Side-chain recognition in a minibinder for an RNF181-like ligase

The target is the E3 ubiquitin-protein ligase RNF181-like from Coccinellini.

Target sequence: MEEDIFNSLVLALSDVDYRFVNANANIQRLLELYSNTASGLRLPPPAAKHIIENLPDVTITEEAQCIICLKNFSVGDTAKKLPCNHLYDKECIVQWLEKTNTCPMCRFEMETDDEEYEKERKEKLRAKQREAELEILHASMYS

Starting binder sequence: SQIEYLIMIIKMIMRSLFKAADIPKDDADKVLSDFEDAADTLAANSGDSEEDIKKTMMKIIKEFKIALRKIQKLANKQEAKKRKKKHHHHH

A model of the two together, with the target as the first chain:
Amino acid sequence: MEEDIFNSLVLALSDVDYRFVNANANIQRLLELYSNTASGLRLPPPAAKHIIENLPDVTITEEAQCIICLKNFSVGDTAKKLPCNHLYDKECIVQWLEKTNTCPMCRFEMETDDEEYEKERKEKLRAKQREAELEILHASMYS
Amino acid sequence: SQIEYLIMIIKMIMRSLFKAADIPKDDADKVLSDFEDAADTLAANSGDSEEDIKKTMMKIIKEFKIALRKIQKLANKQEAKKRKKKHHHHH
């Protein structure tokens, strides 16, 4: 199902001059995000309410942009910062996280209020940690 | 939902295209609003089955193609404007 939708989305973009699409890193990132997120029939749940309500404010000190709305931040502006350190306009990231628990830029997963999903998310994290530890051990054995 | 997520991604792609093609804000806002109105109507009228959701998502992609043709027309206008401006300011 989502393979047909993704392919149709990509084919639709062929109607626009390839210079605007193929060289545009943001569009390529968005296509990759959709492909990876929508590959299953169900989307990841919203981020936990307490995560959304407690997102820290950061005062902008250097040139930055929200990739959701493409707002350019001025020095002194307030933005929201995710635990992965990516910055967003407040309204944009709140609306995004109310639909899915992932960072739009890097897919970092935040905590959710869905108990069944949290069990799965924590197991995926634990499995990744085990793989990383085994790779370190394996490399040290052969170094 | 799957439908809302697709709409969100499409809108973000459209904003990136507006910037890449240097589309004036008023024109970009009109194209985006027309898409949003059509997409939101389709989402509201969707059935709940997997088949209904897929049909709705394909219809939203058709609306996206309409928006893309509008964006390409606006991009061509901006290119012509830049050539005309460059020609008048060459000296």
């Amino acid at each position: 199902m989502e393979e047909d939708i993704f392919n149709s989305l990509v084919l639709a973009l062929s109607d626009v001059d390839y210079r605007f699409v193929n060289a545009n890193a943001n569009i390529q990132r968005l296509l990759e995000l959709y492909s990876n997120t929508a590959s299953g029939l169900r989307l990841p749940p919203p981020a936990a309410k307490h995560i959304i309500e407690n997102l820290p404010d950061v005062t902008i000190t250097e040139e930055a942009q929200c990739i959701i709305c493409l707002k350019n931040f001025s020095v002194g502006d307030t933005a929201k910062k995710l635990p992965c350190n990516h910055l967003y306009d407040k309204e944009c990231i709140v609306q995004w996280l109310e639909k899915t628990n992932t960072c739009p830029m890097c897919r970092f997963e935040m905590e959710t209020d869905d108990e069944e999903y949290e069990k799965e998310r924590k197991e995926k994290l634990r499995a990744k940690q085990r793989e990383a530890e085994l790779e370190i051990l394996h490399a040290s054995m052969y170094s | 939902s799957q439908i809302e997520y697709l709409i969100m991604i499409i809108k973000m792609i459209m904003r990136s295209l507006f910037k890449a093609a240097d589309i004036p804000k008023d024109d970009a806002d009109k194209v985006l609003s027309d898409f949003e109105d059509a997409a939101d109507t389709l989402a509201a009228n969707s059935g709940d089955s997997e088949e209904d959701i897929k049909k709705t998502m394909m219809k939203i992609i058709k609306e996206f193609k309409i928006a893309l043709r509008k964006i390409q027309k606006l991009a061509n206008k901006q290119e012509a404007k830049k050539r005309k401006k460059k020609h008048h300011h060459h000296h």

All structures and binding effects described here are computed predictions, not laboratory measurements.

1. The binder substitutions Y5R and A20V are predicted to compromise affinity severely. Binder Y5, in helix 1, lies against target Y34, T37, L43, W96 and T100 and hydrogen-bonds to T37, whereas binder A20 only grazes the target. The mutant cannot be placed reliably, but a charged arginine plausibly suits this largely nonpolar pocket poorly. The starting design remains the incumbent, the best design so far and the parent of the next mutant.

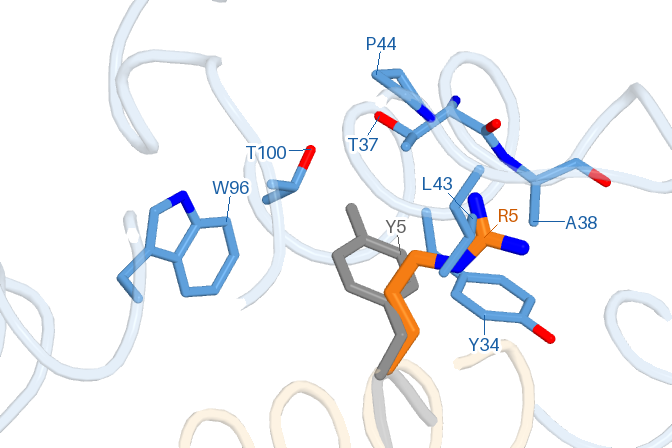
Y5R laid onto the earlier pose near target Y34, T37 and W96, with the old side chain gray, the new one orange and target residues blue. In every panel, a dashed line is a polar contact in that particular model; a bond that most other predictions lack is treated as absent in the text.

2. Versus the incumbent, the Y5F, Q72M mutant is predicted to be the stronger binder. Binder F5 gives up the hydrogen bond to target T37 but keeps tyrosine's packing partners and adds target A38 and K99. In helix 3, binder position 72 trades a hydrogen bond to the target D17 backbone for contact with target F20. Both substitutions exchange polar bonding for nonpolar packing, and either could supply the gain. Both are carried forward.

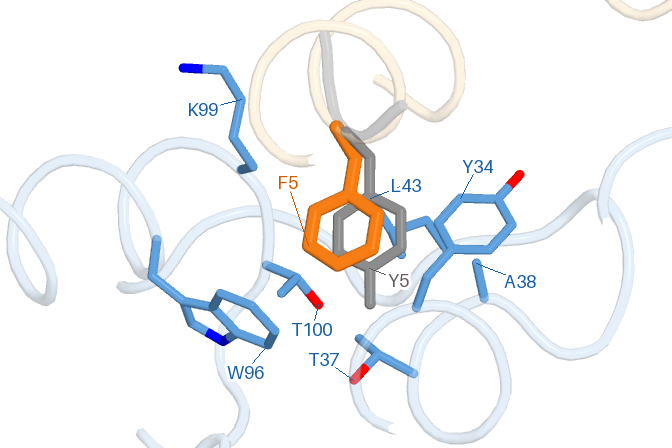
Y5F among target Y34, T37, A38, L43, W96 and K99.

3. The sequence containing I9Y and M57L is modelled to bind far more loosely. Binder I9 rests on target Y34, while the larger tyrosine meets target N26, L30, L33 and W96. The binder shifts, and its F5 loses target Y34, T37 and A38. Binder position 57 still touches target I5, so crowding at position 9 is the likelier cause. The incumbent stands.

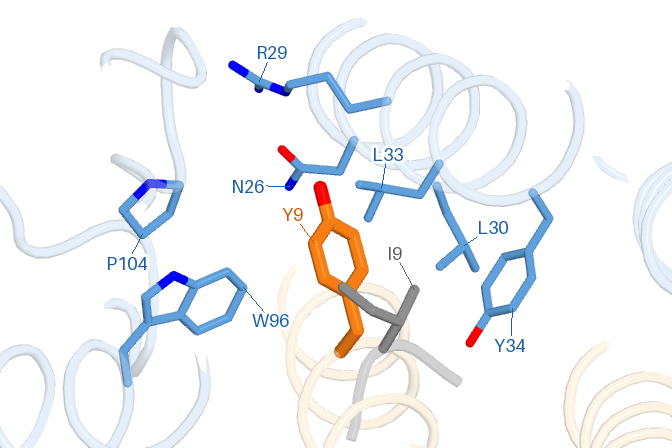
I9Y near target N26, L30, L33, Y34 and W96.

4. According to the prediction, I9L with E79D makes the binder worse at holding the target. Binder L9 retains target Y34 and adds L30. In helix 4, the shorter binder D79 preserves a salt bridge to target R19 but forfeits a hydrogen bond to target Y18. That loss or leucine's different branching may be responsible, and neither substitution is kept.

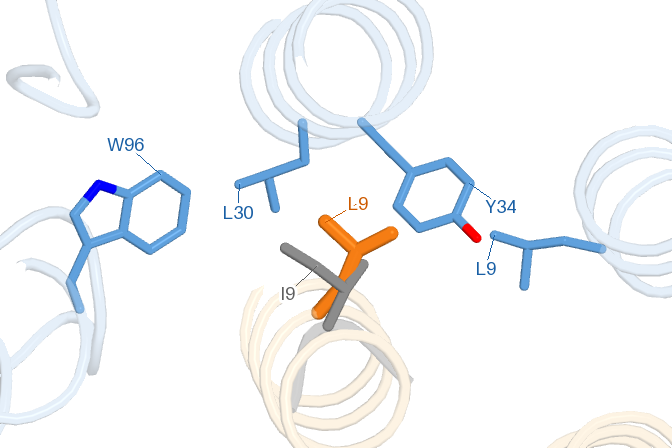
I9L beside target L9, L30, Y34 and W96.

5. The F5L and E79N substitutions compromise predicted affinity. Binder L5 still meets target Y34, T37, A38 and L43 but no longer reaches W96, K99 or T100, suggesting that leucine fills only one side of the pocket. Neutral binder N79 also loses the links to target Y18 and R19, so the cost may be shared. The incumbent is retained.

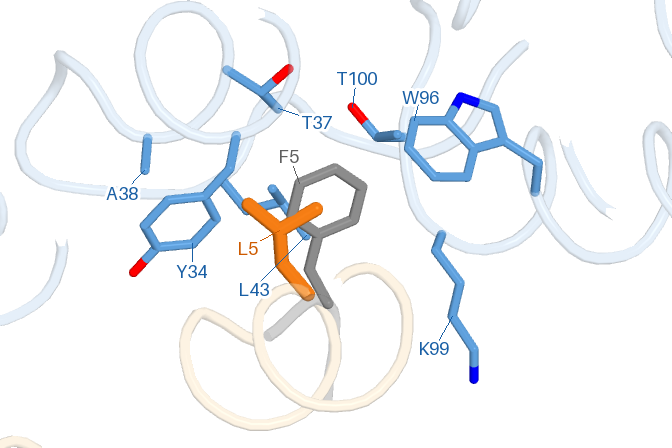
F5L between target Y34, L43, W96 and T100.

6. Compared with the incumbent, the L6T, I9P mutant is expected to be much the weaker binder. Binder L6 and I9 both lean on target Y34, and their replacement leaves no dependable model of the complex. Proline lacks the amide hydrogen that a helix needs and may distort helix 1, while threonine offers less nonpolar surface than leucine. Both are discarded.

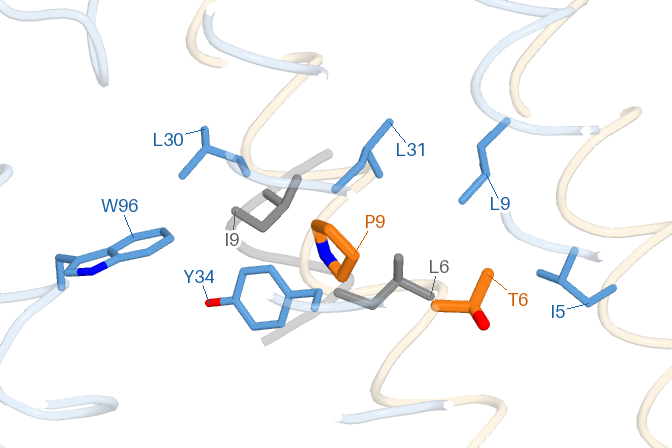
I9P and L6T near target L9, L30 and Y34.

7. The sequence containing S16Y and L17F is predicted to bind more loosely. Binder S16 hydrogen-bonds to target N26; tyrosine replaces that bond with packing against target N26, L30 and L70. Binder F17 adds target L13 to leucine's partners, V16, F20 and I27. However, binder A20 loses target A23 and binder I71 loses target F20, so the added bulk may disturb the surrounding fit. The incumbent stays.

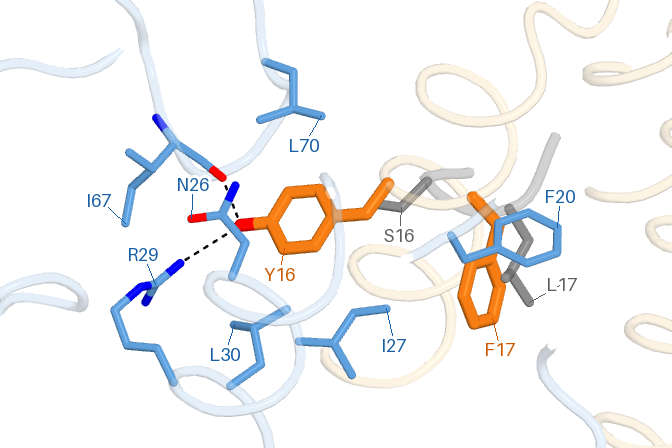
S16Y and L17F facing target F20, N26, I27, L30 and L70.

8. By the prediction, I71T with M72L leaves the binder about as good at holding the target. Both binder positions touch target F20 before and after substitution. This ring apparently accepts partners of several shapes, perhaps including the methyl group of threonine. With no clear gain, the pair is not adopted.

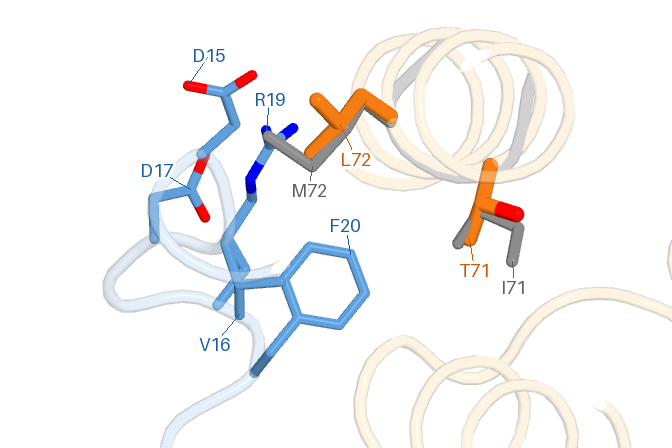
M72L and I71T near target V16, R19 and F20.

9. The F5Y and I10F substitutions sharply reduce computed affinity. In the incumbent, binder F5 occupies the pocket between target Y34 and W96, and binder I10 lies on target L9. The mutant has no trustworthy placement, so contacts cannot show whether the restored hydroxyl, the bulkier residue 10 or both are at fault. Neither is kept.

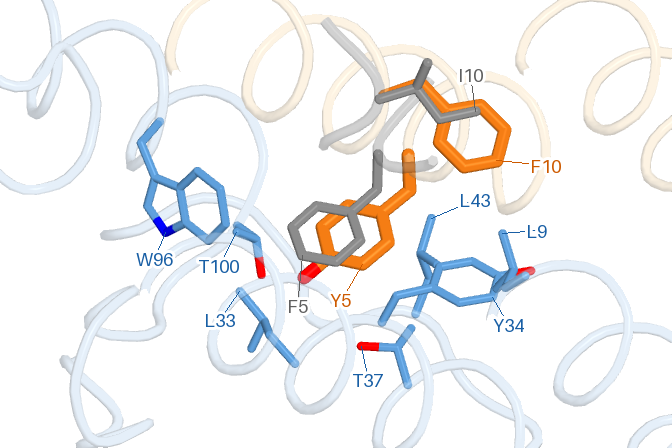
F5Y and I10F with target L9, Y34, T37 and W96.

10. Versus the incumbent, the M57R, M72L mutant is predicted to be a roughly equal binder. Binder R57 keeps its contact with target I5 and adds a salt bridge to target E2 and a hydrogen bond to target Y34. Binder L72 stays against target F20. The new polar bonds may only repay the cost of stripping water from the groups involved. The incumbent is unchanged.

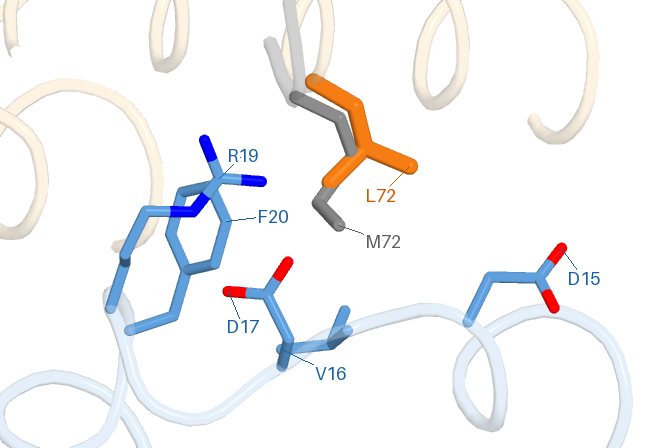
M72L beside target D15, V16, R19 and F20.

11. The sequence containing L17E and K54R is modelled to bind with much the same tightness. Binder E17 keeps target F20, loses V16 and I27, and hydrogen-bonds to target N24. Binder position 54 exchanges a salt bridge with target D4 for contact with target M1, while binder K65 gains a bridge to target D15. These changes seem to cancel, and the mutant is set aside.

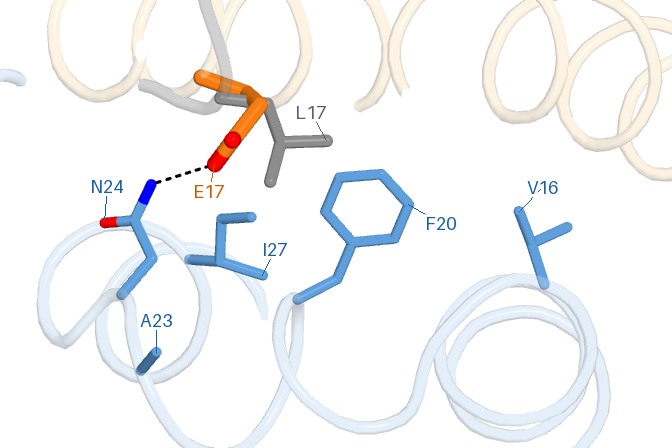
L17E near target V16, F20, N24 and I27.

12. According to the prediction, M8V with I9Q makes the binder far worse at holding the target. Binder M8 stretches across target Q95, W96 and K99, whereas the short valine only brushes target I67 and W96. Binder Q9 meets target L30 instead of Y34. The binder shifts, and its F5 loses target Y34 and T37. Lost reach and added polarity could both unseat helix 1. The incumbent stands.

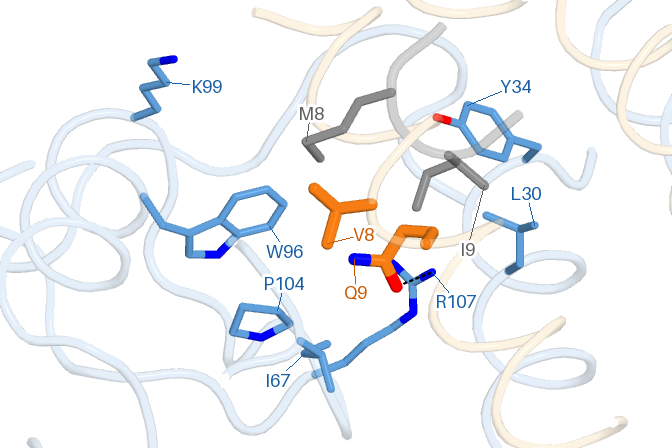
I9Q and M8V among target L30, Y34, I67, W96 and K99.

13. The Q2N and F5Y substitutions are predicted to compromise affinity. Binder N2, one methylene shorter than glutamine, loses the hydrogen bond to the target L41 backbone. Binder Y5 hydrogen-bonds to target T37 and the L33 backbone but lacks phenylalanine's packing with target A38, K99 and T100. The new bonds apparently fail to cover the combined losses, and the pair is dropped.

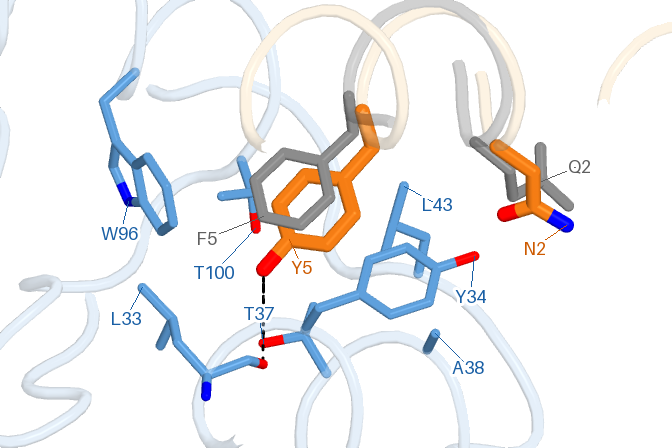
F5Y and Q2N near target L33, Y34, T37 and L43.

14. Against the incumbent, the E4M, L6Q mutant is expected to be a far weaker binder. Binder E4 lies along target K99, while methionine finds no lasting partner. Binder Q6 still touches target Y34 and now hydrogen-bonds to it, but binder F5 loses target Y34 and A38, and binder M8 loses target K99. Either substitution may loosen the packing around F5, and neither is retained.

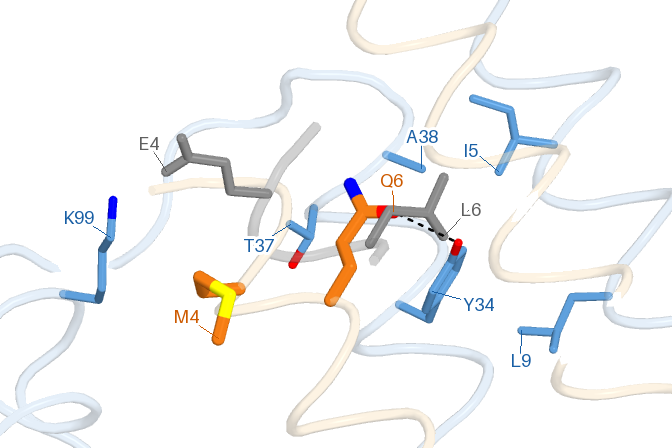
L6Q and E4M with target L9, Y34, A38 and K99.

15. The sequence containing Q2R and F5V is computed to bind more loosely. Of the pocket that binder F5 spans, valine reaches only target L43. Binder R2 trades the hydrogen bond to target L41 for a salt bridge to target E2 and contact with L43. An underfilled pocket probably outweighs these additions. The incumbent remains.

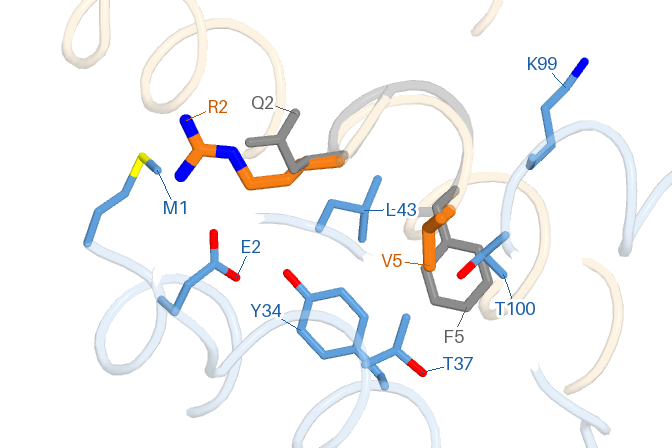
F5V and Q2R near target E2, Y34, T37 and L43.

16. In the prediction, F5Y with S16T makes the binder much worse at holding the target. Binder Y5 again bonds to target L33 and T37 at the expense of wider packing. Binder T16 touches target A23 and L70 but loses serine's hydrogen bond to target N26, perhaps because the added methyl reorients the hydroxyl. Both changes may contribute, and both are discarded.

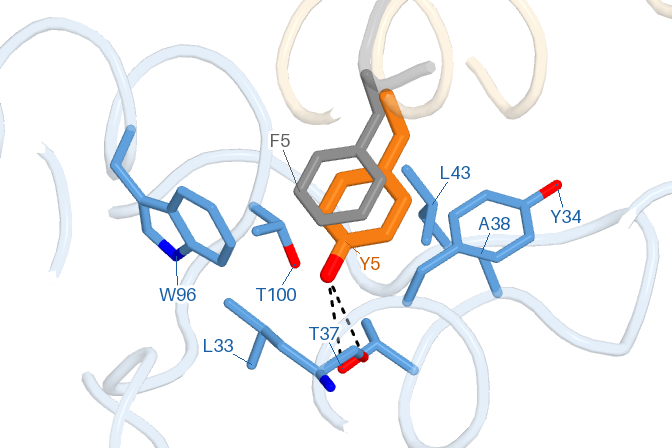
F5Y among target L33, Y34, T37, L43 and W96.

17. The F5Q and K54M substitutions greatly lower predicted affinity. Binder Q5 merely skims target Y34 and T37, as might be expected of a flexible amide in place of a broad nonpolar ring. Binder M54 contacts target M1 and I5 but cannot form lysine's salt bridge to target D4. The vacated pocket is probably the larger cost. The incumbent holds.

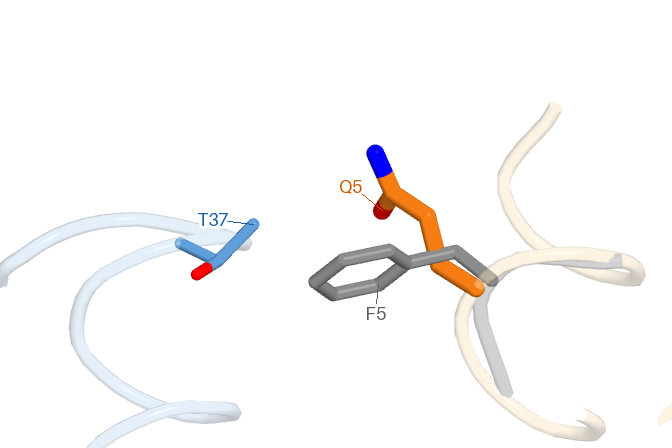
F5Q near target T37, with the old binder laid onto the new pose.

18. Versus the incumbent, the Q2L, A75P mutant is predicted to be the stronger binder. Binder L2 packs against target L41 instead of hydrogen-bonding to its backbone. In a binder loop, P75 loses alanine's contact with target R19, and neighboring N76 loses its hydrogen bond to that residue. Meanwhile, binder M72 gains a backbone hydrogen bond to target R19 and contact with target V16. The leucine pairing, a loop reshaped by proline, or both may account for the gain. This mutant becomes the incumbent.

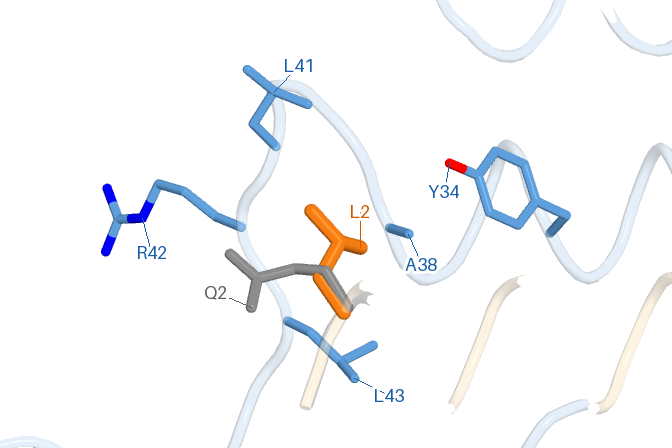
Q2L beside target A38, L41, R42 and L43.

19. The sequence containing E4D and S16N is predicted to bind about as tightly as the incumbent. Binder D4 maintains the contact with target K99, and binder N16 maintains the hydrogen bond to target N26. Each replacement appears to do its predecessor's job without improving on it, so the incumbent is kept.

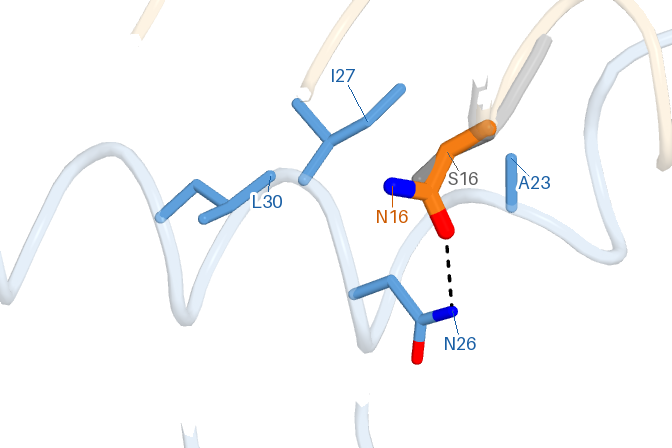
S16N facing target A23, N26, I27 and L30.

The best design overall is mutant 18, which carries Q2L, Y5F, Q72M and A75P. It is predicted to bind far better than the starting design, and its interface is modelled with confidence.

Final binder sequence: SLIEFLIMIIKMIMRSLFKAADIPKDDADKVLSDFEDAADTLAANSGDSEEDIKKTMMKIIKEFKIALRKIMKLPNKQEAKKRKKKHHHHH

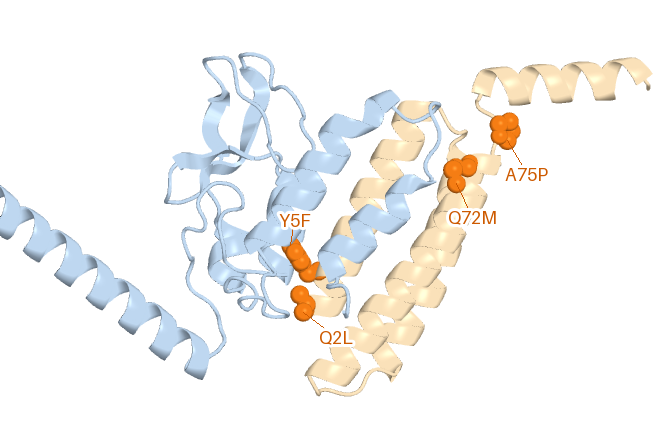
The final complex, with the target pale blue, the binder pale orange and the side chains from Q2L, Y5F, Q72M and A75P as orange spheres.

The predictions favor a largely nonpolar face built from binder helices 1 and 3. Binder position 5 does best as phenylalanine, set among target Y34, T37, A38, L43 and W96. Mutants with smaller, polar or charged residues there fare worse, as do those restoring tyrosine, although each also carries a second substitution. Around that ring, the favored binder residues are a long M8 over target W96, aliphatic L6 and I9 against target Y34, and an acidic residue at position 4 beside target K99. Binder position 16 suits a small polar side chain, serine or asparagine, that hydrogen-bonds to target N26.

Binder M58, I61, F64 and L68 cover the target helix bearing I5, L9, A12 and L13, though their preferences are untested. Binder positions 71 and 72 tolerate some variety near target F20, and binder L2 and P75 are favored as a pair. The predictions argue against bulk, polarity or proline at binder position 9, against paired aromatic rings at 16 and 17, and against giving up the packing around F5 in return for extra hydrogen bonds or salt bridges.